Biochemist: The target is an MPN domain-containing protein from Ereboglobus luteus, possibly just one domain of it: MRPFCAGAEVEKFWVLCLNRKNRLLKLVELSSGTATQALAGTREIFREALREGAVGIICAHNHPSGDPMPSAQDIQTTRRIREGAKVVGIDLIDHVIVGEAANDPAGAGWYSFKMAGLL

The starting binder is this nanobody: QVQLVESGGGLVQVGGSLRLSCVVSGSNFSSYNVGWYRQAPGKRREMVADILSYGLIIYAGSVKGRFTISRDNAKKTSYLQMNNVKPEDTGVYYCRLIGRDDYWGQGTQVTVSS

In silico complex, binder last:
Amino acid sequence: MRPFCAGAEVEKFWVLCLNRKNRLLKLVELSSGTATQALAGTREIFREALREGAVGIICAHNHPSGDPMPSAQDIQTTRRIREGAKVVGIDLIDHVIVGEAANDPAGAGWYSFKMAGLL
Amino acid sequence: QVQLVESGGGLVQVGGSLRLSCVVSGSNFSSYNVGWYRQAPGKRREMVADILSYGLIIYAGSVKGRFTISRDNAKKTSYLQMNNVKPEDTGVYYCRLIGRDDYWGQGTQVTVSS
């Protein structure tokens, strides 16, 4: 799969479009402005996923603050993506927020909506 | 009983390479995320790389482009390939399973010398 790095200074949002074997068909990086405009980003996600014939997607983004905990907006955006995925027949495998491991000995410095039970 | 055993640590020259292995027993390895963490003396344990059960990989910025994490679910093993090592890579490297439960290995020492 694709590597992601902690410590980026600007919030970025990525979508990994996958085939039935969970192999990457396309990595979509949304623009900074699209990352803050959830509706526009959702359209771009599904346009690209459908164009590639994806059956699954993984979403990822970073928090420049280093805190990987989701905001209320992150939770609402994830719900929108999940609902859109259901309509178009695409599996939302996970949404991962990448931060920094600096402050929690048990924390990995990233947050998984799947592990948290919020998908 | 879940056990994680790291190996492959040792002394390595600056700019050199080293491969760490973590063999896991007593778990359904394929359902867990697995990662490598390190701790230098007097510093907090920090994430180096995690590879999630479905294959997503996350690296610390400090090792980007130099280290590669992988997993072999059939062998219940994770690897950390360390290339172009630097003095700041010196520390104890721990394997971690991350899932419903959180497990740590005992660690393996990596020392980078000039």

How does it sit on the target?

Structural biologist: Mostly through CDR2. Numbering each chain sequentially, without an antibody scheme, binder D50, L52 and I58 gather around target W110, joined by I98 from CDR3. Binder Y54 hydrogen-bonds to target D94, while binder I57 and Y59 pair with the backbone near the target's N-terminus. All structures and outcomes here are computed predictions about the interface, not measurements.

Biochemist: The first step is I57F. The isoleucine rests on target P3 and makes backbone hydrogen bonds to R2 and F4. What happens?

Structural biologist: Computed binding is about level with the parent, meaning the best design so far, so the mutation is dropped. F57 keeps only the bond to target F4, while binder Y37 and M47 gain contact with target G107.

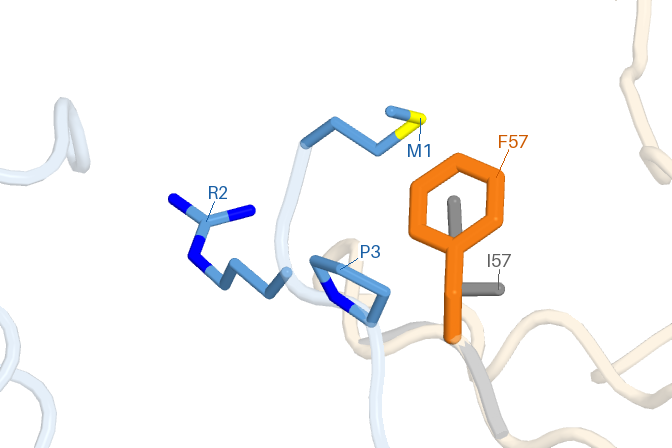
I57F near target M1, R2 and P3, with the old side chain gray, the new one orange and target residues blue. Each close-up shows one of several predicted models, with close polar atoms joined by dashes; the text counts only contacts that most of the models share.

Biochemist: What about Y59M with R96P? Y59 touches target P3 and bonds to the backbone of F4 and A6. R96, in CDR3, hydrogen-bonds to the backbone of target A106.

Structural biologist: Computed binding goes down sharply, and no reliable pose emerges. Proline cannot replace arginine's hydrogen bond and may distort CDR3, but either mutation could be responsible.

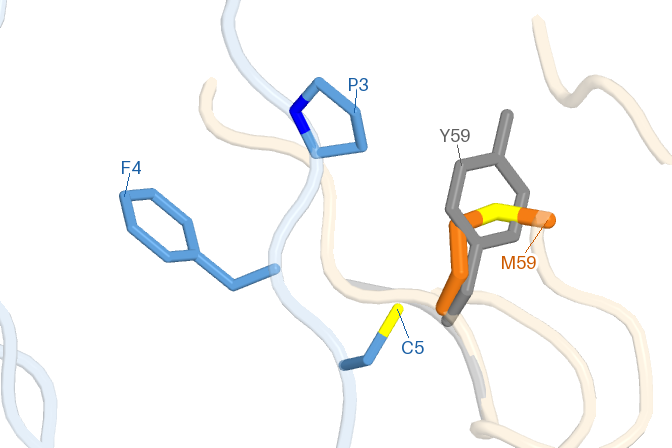
Y59M overlaid on the parent's pose, with target P3, F4 and C5.

Biochemist: And Y54F with L56I, both in CDR2? Y54 lies against target I58, I93 and its hydrogen-bond partner D94. L56 touches target F4 and V96.

Structural biologist: Computed binding falls a long way, leaving the nanobody's placement uncertain. Phenylalanine lacks the hydrogen-bonding hydroxyl, and isoleucine branches closer to the backbone than leucine. Either could upset a close fit.

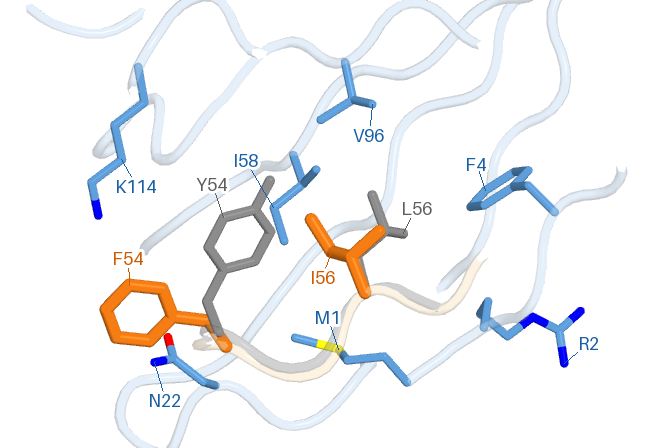
Y54F and L56I overlaid on the parent's pose, with target residues including F4, I58 and V96.

Biochemist: Suppose Y54F comes with I98F instead, changing the CDR3 residue that leans on target W110?

Structural biologist: Again computed binding goes far down, with no dependable pose. The shared Y54F casts suspicion on the missing hydroxyl, though neither step isolates it.

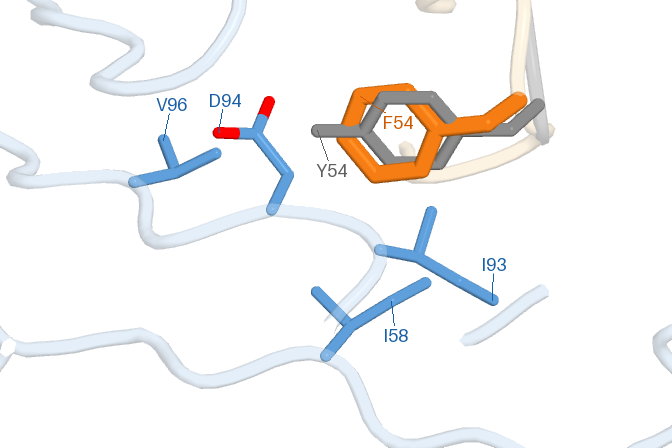
Y54F overlaid on the parent's pose, with target I58, I93, D94 and V96.

Biochemist: What does I57R do, putting a positive charge where isoleucine meets target P3?

Structural biologist: Computed binding hardly moves, and the parent stays. R57 retains the backbone bond to target F4, while binder I58 loses target V98. The isoleucine's packing seems dispensable.

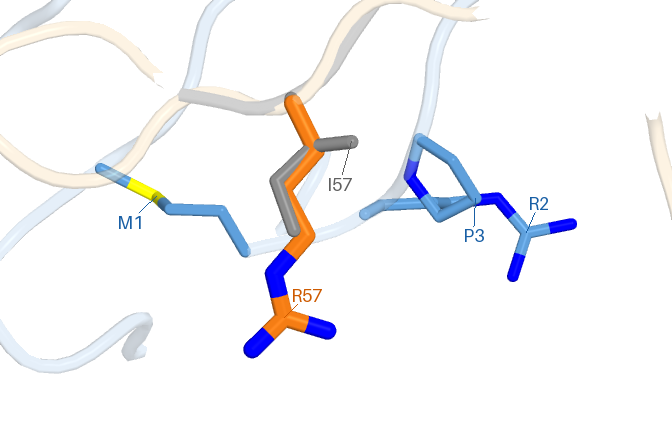
I57R beside target M1, R2 and P3.

Biochemist: In CDR1, N33 only grazes target W110 and M115. How does N33F fare?

Structural biologist: Computed binding goes down. The ring does settle against both residues, and new contacts appear elsewhere, but binder Y54 loses its packing and hydrogen bond with target D94. The added bulk may cost a more valuable interaction than any it creates.

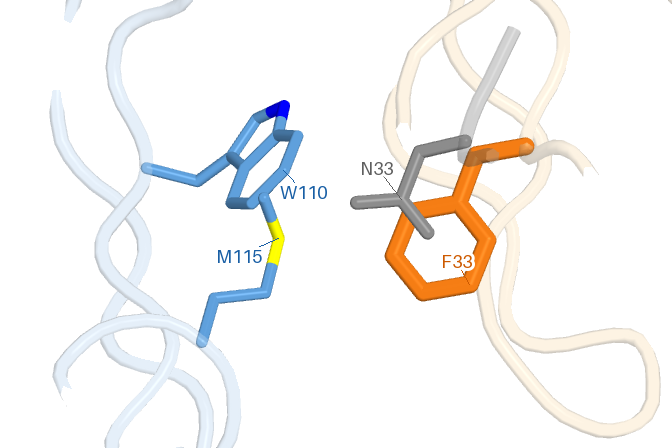
N33F beside target W110 and M115.

Biochemist: And I57A, trimming away most of the side chain that lies on target P3?

Structural biologist: That leaves computed binding essentially unchanged, so it isn't kept. The backbone bond to target F4 survives, although binder Y37 loses target A108 and binder I58 loses target V98. A backbone bond needs no particular side chain, which may explain the tolerance.

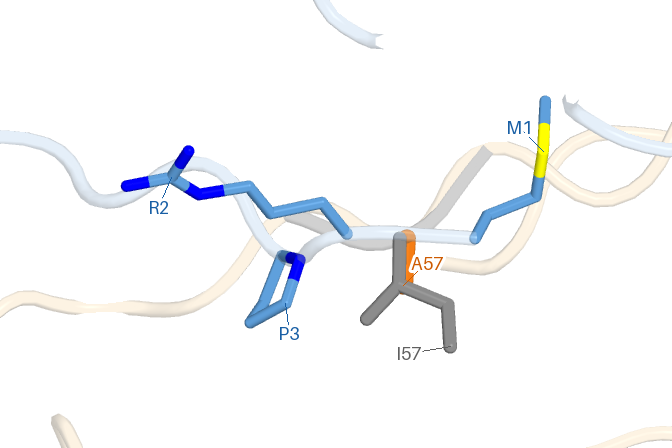
I57A beside target M1, R2 and P3.

Biochemist: Next is D50S with Y54L. D50 presses against target W110 and hydrogen-bonds to it, as Y54 does with target D94.

Structural biologist: There is a large drop in computed binding, and no trustworthy pose. Serine may be too short to reach the tryptophan, and leucine's side chain cannot hydrogen-bond. Their effects can't be separated here.

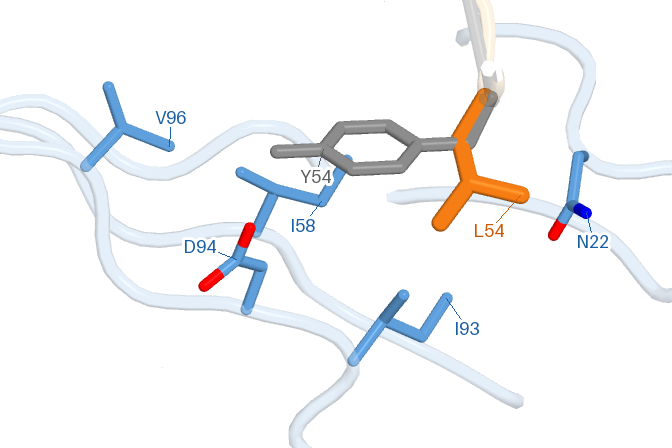
Y54L among target N22, I58, I93, D94 and V96.

Biochemist: What about Y54I alone, at that patch of target I58, I93 and D94?

Structural biologist: Computed binding goes down steeply, with no convincing placement. This time the loss belongs to position 54. Hydrophobicity alone seems insufficient where tyrosine offers both a flat ring and a polar tip.

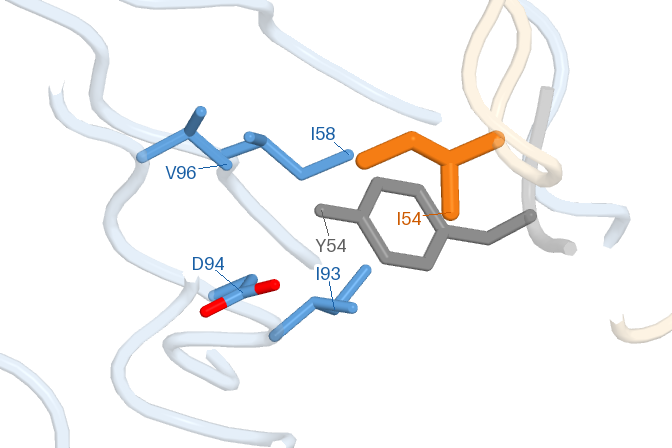
Y54I among target I58, I93, D94 and V96.

Biochemist: L52V shortens a CDR2 side chain that sits against target W110. What follows?

Structural biologist: A large fall in computed binding, and the pose becomes uncertain. Valine is still nonpolar, but it probably lacks the reach or shape to cover the tryptophan.

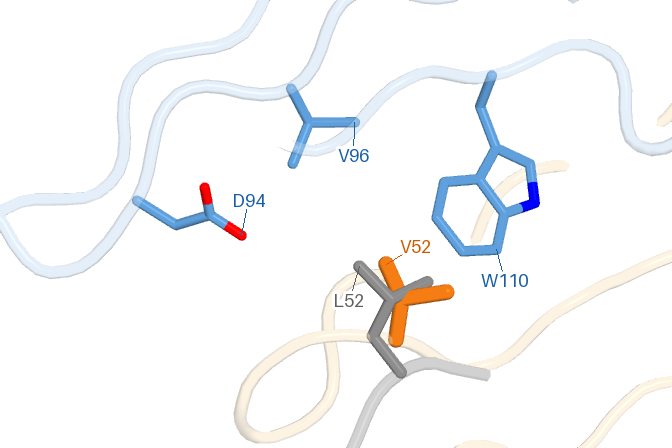
L52V with target D94, V96 and W110.

Biochemist: Binder I98 also rests on target W110. What does I98R do?

Structural biologist: Computed binding goes up, and this becomes the parent. R98 lies against target M115 instead, while binder I57 and Y59 lose backbone bonds to target F4 and A6, and binder I58 loses target V98. Arginine may pack with its long stem while keeping its charge in water, but the contacts don't clearly explain the gain.

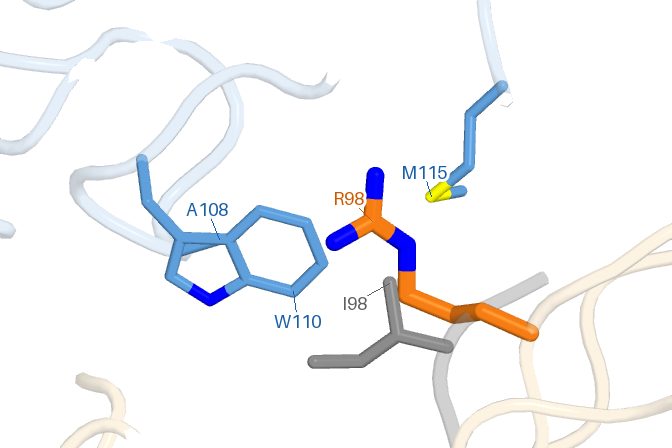
I98R with target A108, W110 and M115.

Biochemist: On that parent comes N33S with S53D. N33 brushes target W110 and M115, and S53, in CDR2, has no consistent partner.

Structural biologist: Computed binding rises, and both mutations carry forward. S33 still only skims those residues, while D53 forms a salt bridge with K114 on a target helix. Binder I57 also regains its bond to target F4, and binder Y37 reaches target G107. The charge pair is a plausible cause, but the serine could contribute too.

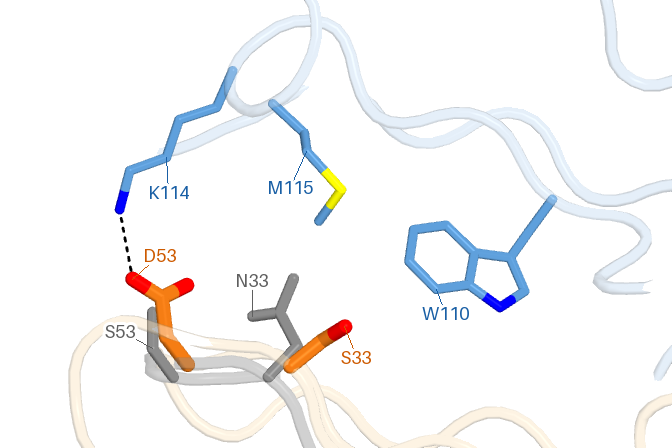
N33S and S53D with target W110, K114 and M115.

Biochemist: And I57E? In this parent, I57 touches target P3 and has that backbone bond to F4.

Structural biologist: Computed binding goes up, making this the new parent. Yet E57 holds no lasting contact, binder Y37 and M47 let go of target G107, and binder L56 leaves target F4. A negative charge might suit nearby target R2, but the contacts don't account for the improvement.

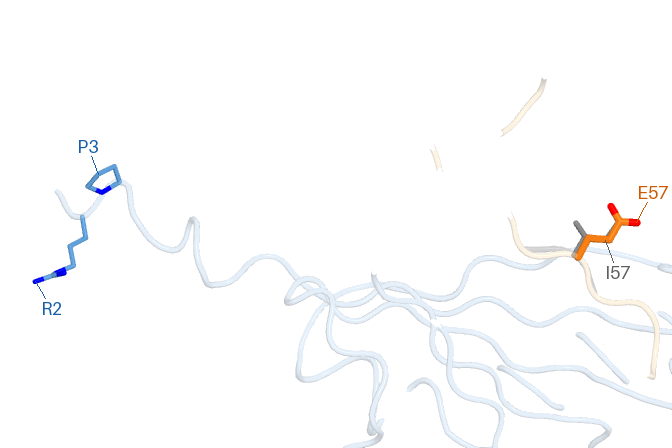
I57E beside target R2 and P3.

Biochemist: Binder L56 now rests only on V96, in a target strand. What happens with L56A?

Structural biologist: Computed binding drops heavily. A56 has no stable contact, and binder R98 settling against target M115 doesn't compensate. Leucine's length is probably needed to cover the nonpolar surface at target V96.

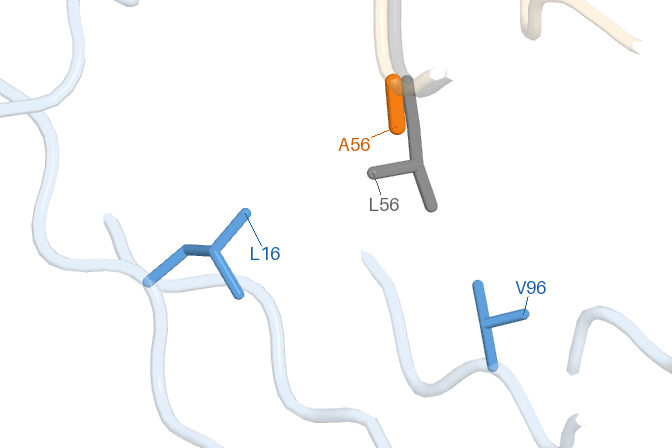
L56A with target L16 and V96.

Biochemist: How about S33K, where the serine lightly touches target W110 and M115?

Structural biologist: It sends computed binding far down, with no reliable pose. Lysine may crowd the site or be repelled by target K114. Together with N33F, this suggests position 33 should stay small.

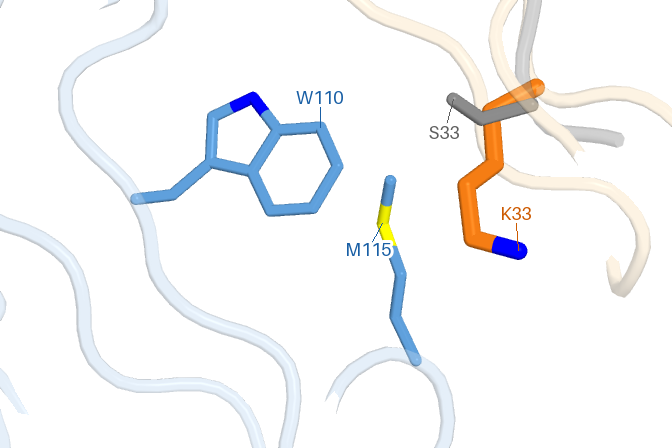
S33K beside target W110 and M115.

Biochemist: In CDR3, what about R96Y with R98I? R96 bonds to the backbone of target A106, and R98 now only grazes target A106, A108, W110 and M115.

Structural biologist: Computed binding goes down greatly, and the nanobody can't be placed with confidence. The pair reverses an earlier favorable mutation and probably breaks the bond to target A106, so both may contribute.

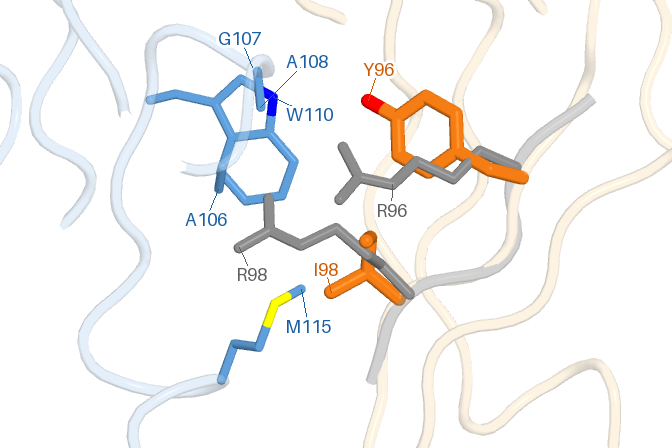
R96Y and R98I overlaid on the parent's pose, with target A106, G107, A108, W110 and M115.

Biochemist: And R96Y with D53Y, changing the partners of target A106 and K114?

Structural biologist: The result is a steep decline in computed binding. Y53 barely reaches target K114 and M115, and Y96 finds no steady partner. Binder Y54 also loses a contact with target K114, though binder L56 and Y59 regain contacts near the target's N-terminus. Losing the salt bridge and the arginine's hydrogen bond likely outweighs those gains, but their shares are unknown.

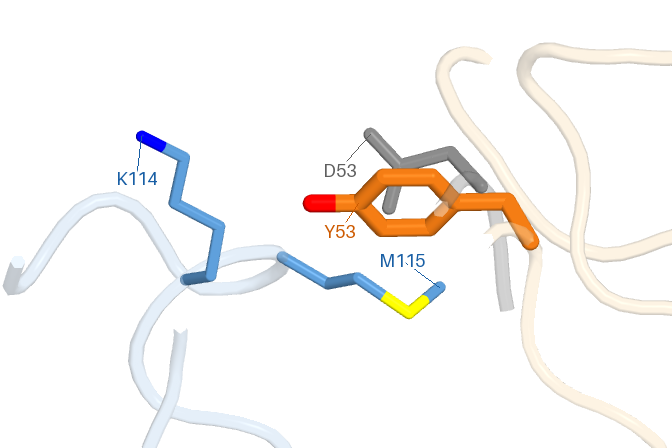
D53Y beside target K114 and M115.

Biochemist: Which design comes out best overall?

Structural biologist: The one carrying N33S, S53D, I57E and I98R. Its computed binding is far above that of the start, and its interface is confidently predicted. Its sequence is: QVQLVESGGGLVQVGGSLRLSCVVSGSNFSSYSVGWYRQAPGKRREMVADILDYGLEIYAGSVKGRFTISRDNAKKTSYLQMNNVKPEDTGVYYCRLRGRDDYWGQGTQVTVSS

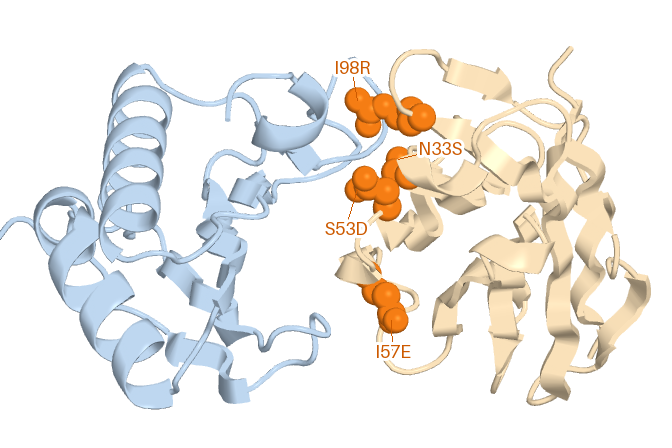
The final complex, with the target pale blue, the binder pale orange and side chains that differ from the start as orange spheres.

Biochemist: So what does this target want from a binder?

Structural biologist: The predictions favor a CDR2 closely fitted to the target's strands. The clearest cases are leucine at 52 against target W110, leucine at 56 against target V96, and tyrosine at 54, lying on target I58 and I93 and hydrogen-bonding to D94. Binder D50 and I58 complete the contacts around target W110, and framework Y37 and M47 rest on target A108.

Around that core, they favor arginine at 98, a small residue at 33, aspartate at 53 facing target K114, and arginine at 96 reaching the backbone of target A106, although the evidence for 50, 53 and 96 comes only from paired mutations. Position 57 tolerates varied side chains, and glutamate helps there without a steady contact.

The predictions argue against shortening either leucine, replacing the tyrosine, or putting a large side chain at 33. Contacts with the target's N-terminal stretch appear more expendable, so modelled binding is better served by preserving the fit around target D94, V96 and W110.